# Tuning a nanobody against a gamma-glutamylcyclotransferase family protein

The target was a gamma-glutamylcyclotransferase family protein from Oscillospiraceae.

Target sequence: MYVFVYGSLMRGYWNHPLLDNEKYAGAATVKGYGLYNVASYPGVVRREGVGVRGELYDVCERTLSVLDQLEDEGDMYIRRAVTAETDEGEAEAFIYVWNGSVREDDYVPLEKLPWKPLKERLERRGLR

Starting nanobody, numbered sequentially along the chain: DVQLQASGGGSVQAGGSLRLSCVASQNILSFSVFGWYRQVPGSQRERVALIVKTVTLYAGSVEGRFTISRDNAKNSIYLQMNNLKPEDSAVYYCRAFGRGDYWGQGTQVTVSS

Predicted complex (target, then binder):
């Protein structure tokens, strides 16, 4: 099953080790969501006319359960089904949608994605 | 900086058991993910077990034989290894990540037939 990741789970970021044994399925874009710096880590919420760039991973059910625990699924984030766009076509995937408020000042437009942590907000490598 | 100290390795006959311990220098509640990895000389480290809150993930070769657990009061992570096989012989490392990325020093496990 595919999971679309857009923050700390991406290659080179501090939570990526959770995906070490999972298959990378390429770069992707998800439309209809906007990315926000909700803390030292990002979150996405529904936003028409924009998109999010990230990475696809083919994960087993056990790894999906680990990701749900990491993302505090059902509270901090809600796992939703989405269509991700890749160079080889569309794929059905899960995304973790932020379940809190956002501020417009924290919005990161598509042209500045994939996500990068802001230096002034990153206190330590490994913040979520 | 966080330091992790792994211990509990040793020599054991096939079919035996060992319990590895990993003690953190700081409160482990500040980390999201704990794991045990192992390495045979000449190979890359391989993931053996992970724990995130209450959810565990095991390598297929150890599932049903190994159990990862945590004790927050003792700042410790454990790996109970039962029904050990010669192919389980390796240096075992504990790891904490999610907030930072830290490795313990290895502890040798040797399983003789």
């Amino acid at each position: 099953m595919y999971v679309f990741v857009y923050g700390s789970l991406m290659r080179g970021y501090w939570n990526h080790p959770l995906l070490d044994n999972e298959k990378y399925a390429g770069a992707a874009t998800v439309k209809g969501y906007g990315l926000y710096n909700v803390a030292s880590y990002p979150g996405v919420v529904r936003r028409e006319g924009v998109g999010v760039r990230g990475e696809l991973y083919d994960v087993c059910e056990r790894t999906l359960s680990v990701l749900d625990q990491l993302e505090d699924e059902g509270d901090m984030y809600i796992r939703r089904a989405v269509t991700a766009e890749t160079d080889e076509g569309e794929a059905e995937a899960f995304i973790y949608v932020w379940n809190g408020s956002v501020r417009e000042d924290d919005y990161v437009p598509l042209e500045k994605l994939p996500w990068k942590p802001l230096k002034e907000r990153l206190e330590r490598r490994g913040l979520r | 900086d966080v330091q992790l100290q792994a211990s509990g390795g040793g020599s054991v006959q096939a079919g035996g058991s060992l319990r590895l311990s990993c003690v953190a220098s700081q409160n482990i509640l500040s980390f999201s993910v704990f794991g045990w990895y192992r390495q045979v000389p000449g190979s890359q480290r391989e993931r053996v077990a992970l724990i995130v809150k209450t959810v565990t993930l095991y390598a297929g070769s150890v599932e049903g034989r190994f159990t990862i657990s945590r004790d927050n009061a003792k700042n410790s992570i454990y790996l109970q290894m039962n029904n050990l096989k010669p192919e389980d012989s390796a240096v075992y490392y504990c790891r904490a990540f999610g907030r930072g990325d830290y490795w313990g020093q290895g502890t040798q496990v040797t399983v003789s037939s």

All structures and binding effects described here are computational predictions, not experimental measurements.

## Trial 1: V33→F and R95→F

The binder's V33, in CDR1, packed against target L18, while R95, in CDR3, only grazed target P17. Relative to the starting design, changing both to phenylalanine was predicted to weaken the association with the target.

The variant could not be docked with confidence. The rigid rings may have crowded the target helix carrying P17 and L18, although neither mutation could be blamed individually. Both were dropped.

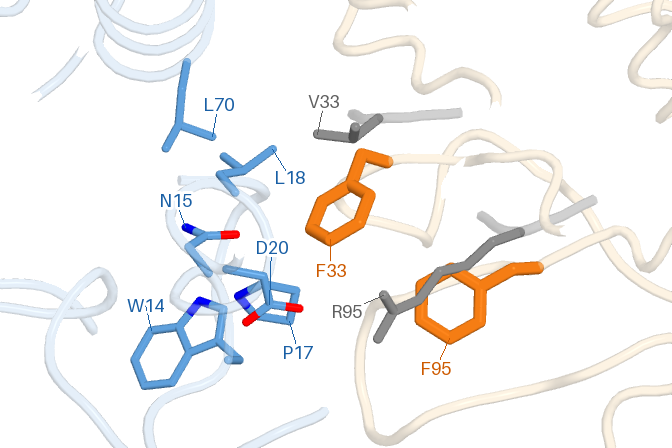
V33→F and R95→F with target W14, N15, P17, L18, D20 and L70; old side chains are gray, new ones orange and target residues blue. Dashes in these pictures mark polar contacts in a single prediction; the text counts only contacts that most of the models share.

## Trial 2: S32→P

The binder's S32, in CDR1, made only faint contact with target L70. In terms of predicted binding, S32→P left the nanobody on par with the best design so far.

Proline packed against L70, and the binder's framework residue R47 gained a hydrogen bond to the backbone of target L18. These added contacts brought no clear benefit, so serine stayed.

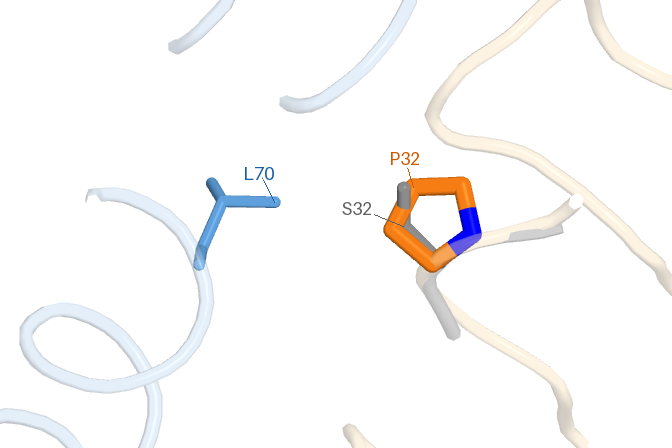
S32→P beside target L70.

## Trial 3: T56→E

T56, in the binder's CDR2, lay just within reach of target R62. For T56→E, the predicted outcome was essentially no change in affinity.

Glutamate can form a salt bridge with arginine, but here it remained as marginal a contact as threonine. The opposite charges were probably not positioned to pair, and the mutation was not kept.

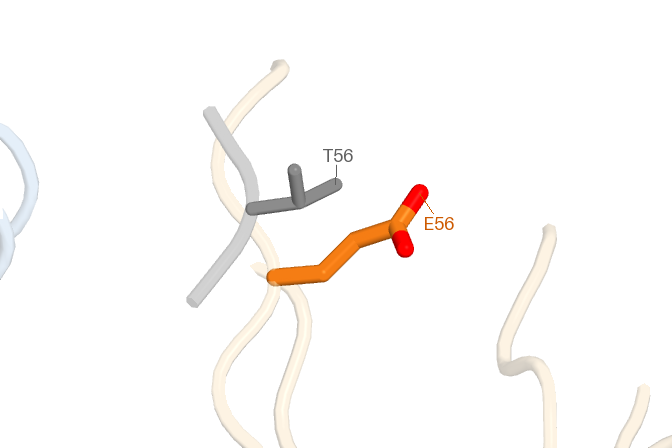
T56→E, with no target residue close enough to be drawn.

## Trial 4: V55→R

The binder's V55, in CDR2, rested against V66 and Q69 on a target helix. Relative to the best design so far, V55→R did not appreciably alter the predicted association.

Arginine kept both contacts, reached target S65 and formed a backbone hydrogen bond to Q69. The neighboring binder residue T54 also gained hydrogen bonds to Q69. The cost of ordering a long, flexible side chain may have offset these additions. Valine was retained.

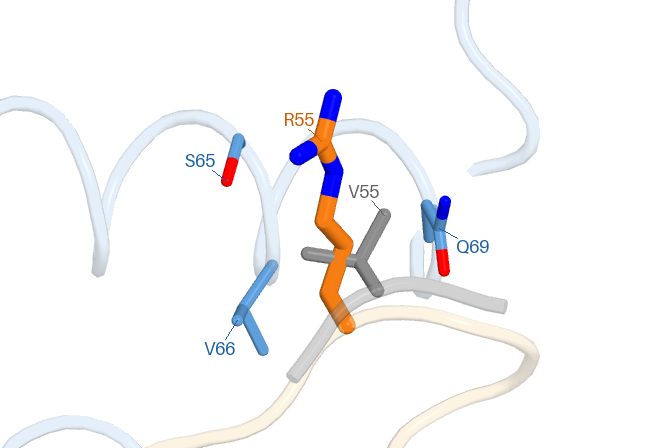
V55→R with target S65, V66 and Q69.

## Trial 5: R95→Y

The binder's R95, which brushed target P17, was now changed on its own. In the prediction, R95→Y made the nanobody a far poorer binder than the best design so far.

No reliable binding pose emerged. Together with trial 1, this suggested that an aromatic ring fits badly here, or that arginine's charge and flexibility matter more than its light contact implied. Arginine stayed.

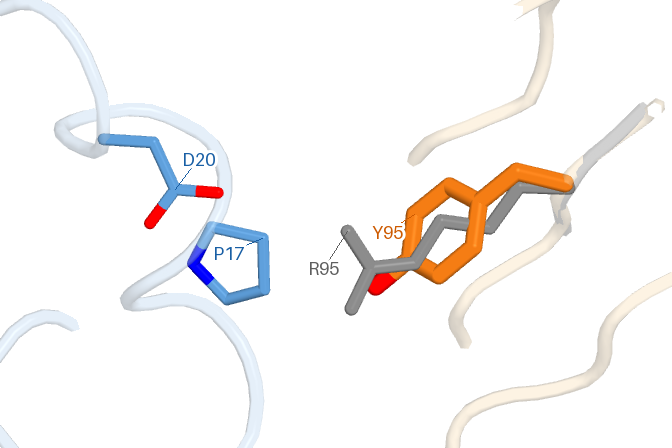
R95→Y laid onto the earlier design's pose, with target P17 and D20.

## Trial 6: F34→L and R99→S

Neither the binder's F34, in CDR1, nor its R99, in CDR3, touched the target consistently. For F34→L with R99→S, the predicted outcome was a gain of affinity.

The new residues made no steady target contact either, so the contacts did not explain the gain. An indirect effect on loop shape or overall charge was possible, but the two contributions could not be separated. Both mutations were carried forward.

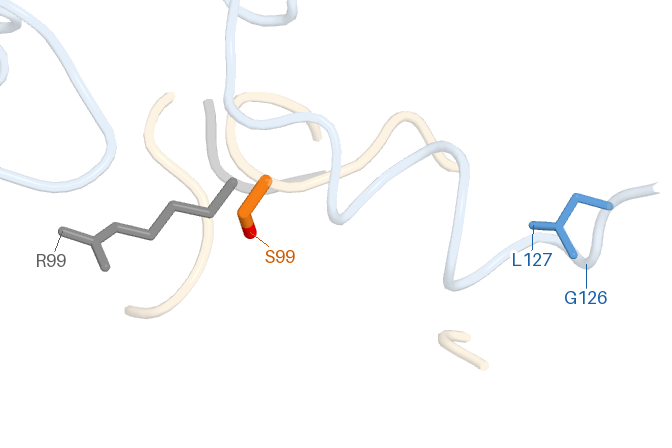
R99→S with target G126 and L127.

## Trial 7: V52→I

The binder's V52, in CDR2, nestled against target V66, Q69 and L70. Relative to the best design so far, V52→I was predicted to weaken the association greatly.

The model no longer settled on a convincing complex. Isoleucine is only one methylene larger than valine, so this largely hydrophobic site probably had very little spare room. The mutation was discarded.

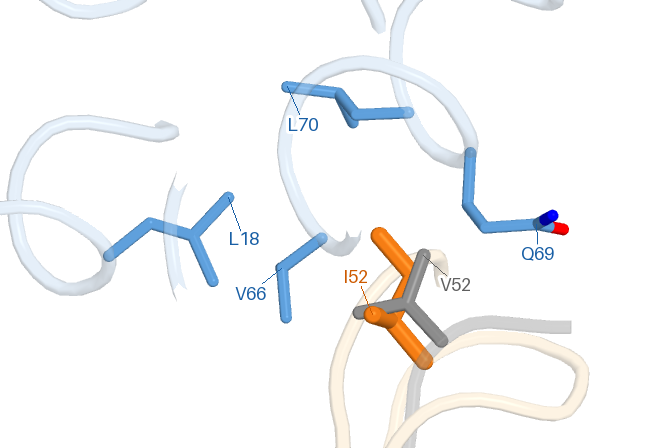
V52→I with target L18, V66, Q69 and L70.

## Trial 8: G98→A

G98, in the binder's CDR3, formed a backbone hydrogen bond to target W14. In terms of modelled binding, G98→A left the nanobody far inferior to the best design so far.

Its placement on the target became uncertain. Glycine allows backbone angles and close approaches that other residues resist, so even a methyl group may have distorted the loop or crowded the target. Glycine was kept.

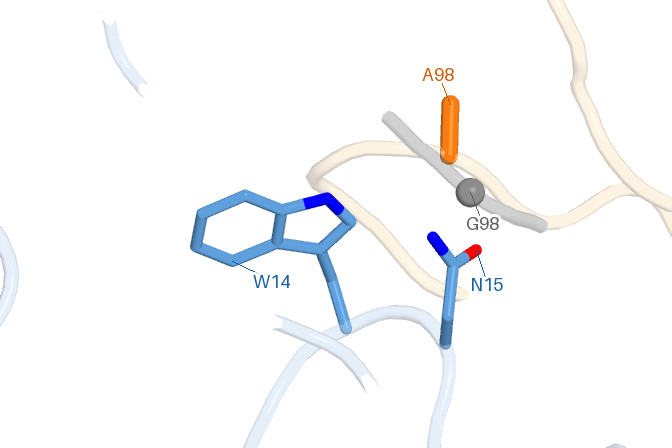
G98→A laid onto the earlier design's pose, with target W14 and N15.

## Trial 9: K53→T

The binder's K53, in CDR2, packed against target Q69, hydrogen-bonded to its backbone and formed a salt bridge with target D72. For K53→T, the predicted outcome was a large loss of affinity.

No trustworthy pose was found. Short, uncharged threonine could not replace the salt bridge, which suggested that lysine's reach and charge helped anchor CDR2. Lysine remained.

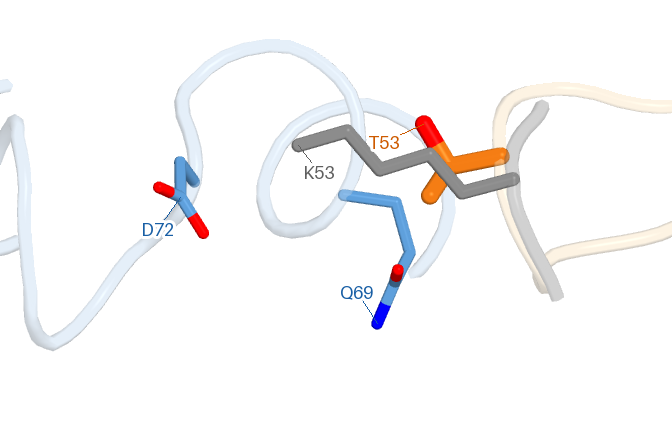
K53→T laid onto the earlier design's pose, with target Q69 and D72.

## Trial 10: S32→Y and T56→Y

The binder's S32 lightly touched target N15 and L70, and its T56 skimmed target R62. Relative to the best design so far, tyrosines at both positions sharply weakened the predicted association.

The variant had no well-defined binding mode. At least one ring may have been too bulky, but the paired change did not reveal which. Neither was adopted.

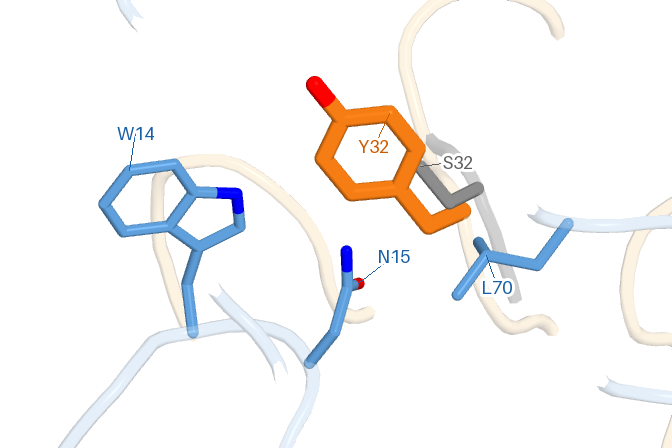
S32→Y laid onto the earlier design's pose, with target W14, N15 and L70.

## Trial 11: V55→A

In the best design so far, the binder's V55 lay against target S65, V66 and Q69. In terms of predicted binding, V55→A made the nanobody far superior to that design.

Alanine kept V66 and Q69 but gave up S65, while binder R47 gained a hydrogen bond to the backbone of target P17. Removing valine's branches may have let the binder seat more comfortably. Size alone was not the explanation, since long, flexible arginine had been tolerated. Alanine was carried forward.

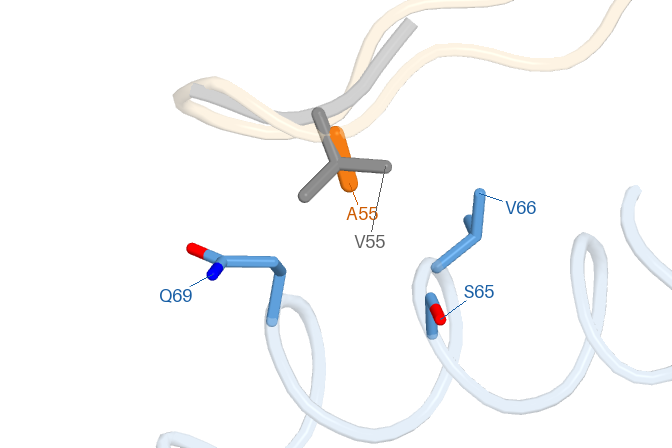
V55→A with target S65, V66 and Q69.

## Trial 12: V52→S

The binder's V52 still packed against target V66, Q69 and L70. For V52→S, the predicted outcome was a steep drop in affinity.

Again, no dependable pose was obtained. Serine probably left a gap and put a hydroxyl against nonpolar side chains. With both a larger and a smaller, polar residue faring badly, valine appeared closely matched to the site and was retained.

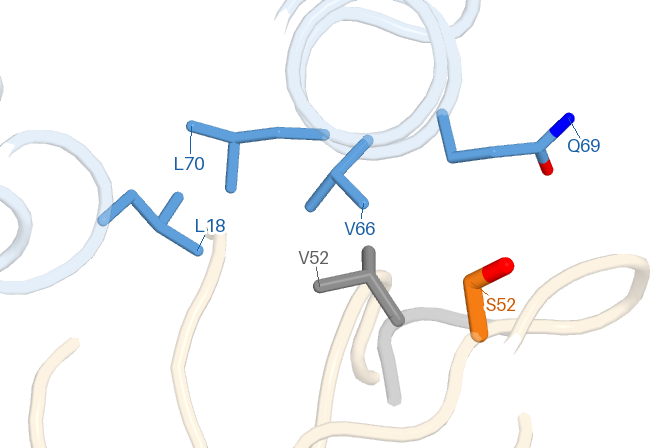
V52→S with target L18, V66, Q69 and L70.

## Trial 13: S32→K and T54→V

The binder's S32 made glancing contact with target N15 and L70, as did T54, in CDR2, with target Q69. Relative to the best design so far, S32→K with T54→V weakened the computed association.

Lysine packed against L70, valine had no steady target contact, and binder G98 lost its backbone hydrogen bond to target W14. Lysine's bulk or the removal of either hydroxyl could have been responsible. Both mutations were dropped.

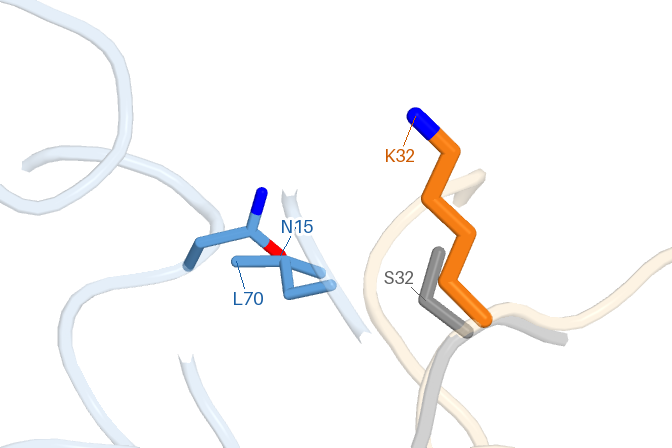
S32→K with target N15 and L70.

## Trial 14: V33→W

The binder's V33, which packed against target L18, was changed alone this time. In terms of expected binding, V33→W made the nanobody inferior to the best design so far.

Tryptophan hydrogen-bonded to target N15 and packed against P17 and L18. However, binder F97 in CDR3 lost those two packing partners and shifted to target W14, while G98 lost its hydrogen bond to W14. The large ring seemed to gain its contacts by displacing CDR3, and it was not kept.

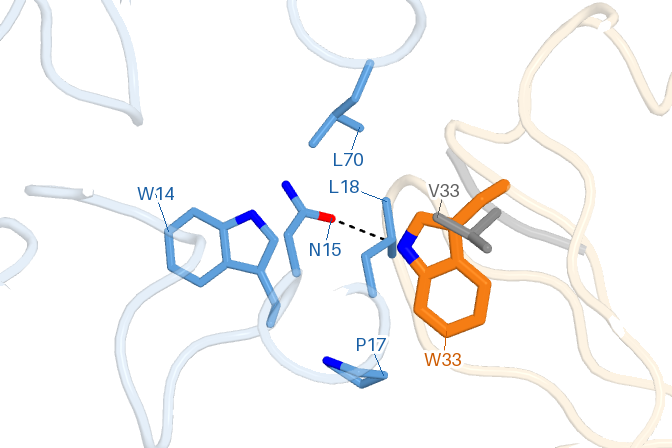
V33→W with target W14, N15, P17, L18 and L70.

## Trial 15: V33→A

The same binder valine, resting on target L18, was next shortened. For V33→A, the predicted outcome was a gain of affinity.

Alanine hardly reached L18, but neighboring binder S32 gained a hydrogen bond to target N15. A small side chain may have let CDR1 settle more favorably, consistent with the poorer aromatic variants. G98's hydrogen bond to target W14 disappeared here too, so that bond was apparently dispensable. Alanine was carried forward.

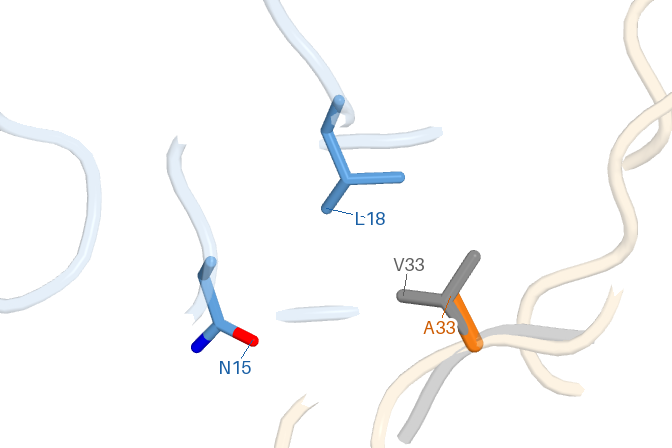
V33→A with target N15 and L18.

## Trial 16: S32→V and A55→V

The binder's S32 now hydrogen-bonded to target N15, and its A55 packed against target V66 and Q69. Relative to the best design so far, valines at both positions were predicted to weaken the association severely.

V32 packed against target L70 but could not supply the hydrogen bond, and V55 regained contact with target S65. Elsewhere, binder R47 lost its packing against target N21, and binder V52 lost L70. Undoing trial 11 plausibly contributed, although the mutations' shares could not be separated. Neither was kept.

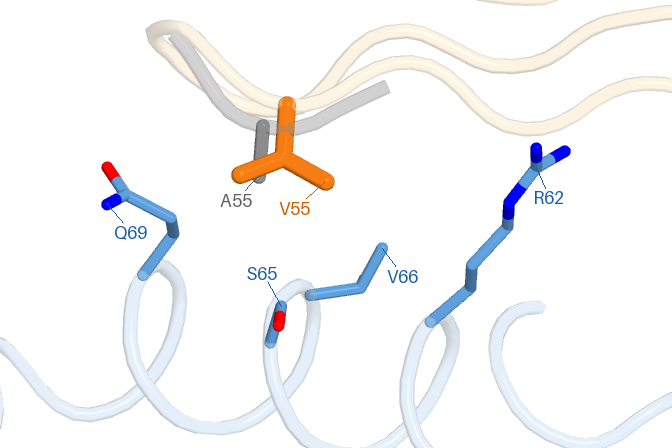
A55→V with target R62, S65, V66 and Q69.

## The final design

The best design overall came from trial 15 and carried V33→A, F34→L, V55→A and R99→S. It was predicted to bind far better than the starting nanobody, with a confidently modelled interface.

Final sequence: DVQLQASGGGSVQAGGSLRLSCVASQNILSFSALGWYRQVPGSQRERVALIVKTATLYAGSVEGRFTISRDNAKNSIYLQMNNLKPEDSAVYYCRAFGSGDYWGQGTQVTVSS

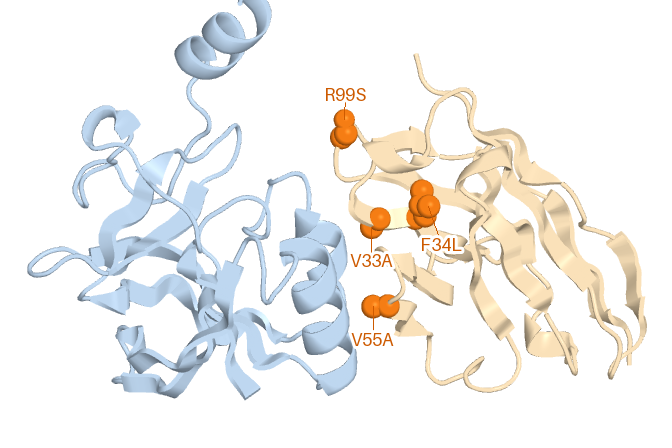
The final complex, with the target pale blue, the binder pale orange and side chains that differ from the start as orange spheres.

## What this target wants from a binder

The predictions favored a close hydrophobic fit to the target's helical residues P17, L18, V66 and L70. Binder V52 sat centrally, touching L18, V66, Q69 and L70, and neither isoleucine nor serine could replace it. Around it, binder L50 covered L18, F97 covered P17 and L18, and R95 packed against P17.

Polar contacts complemented this patch. The predictions favored long, positively charged lysine at binder position 53, facing target Q69 and D72, and keeping serine at 32, which hydrogen-bonded to target N15. Binder R47 hydrogen-bonded to the backbone of target P17 and packed against N21, while target R62 met binder L57 and formed a salt bridge with framework E63. R47, L50, L57, E63 and F97 were never varied, so their importance was inferred from contacts alone.

Small side chains were favored at several binder positions: alanine at 33 and 55, and glycine at 98. L34 and S99 helped as a pair, without steady target contact. The predictions argued against aromatic rings at 33 or 95, paired tyrosines at 32 and 56, and a return to valine at 55. Extra contacts alone did not raise predicted affinity, whereas trimming side chains beside the main anchors did.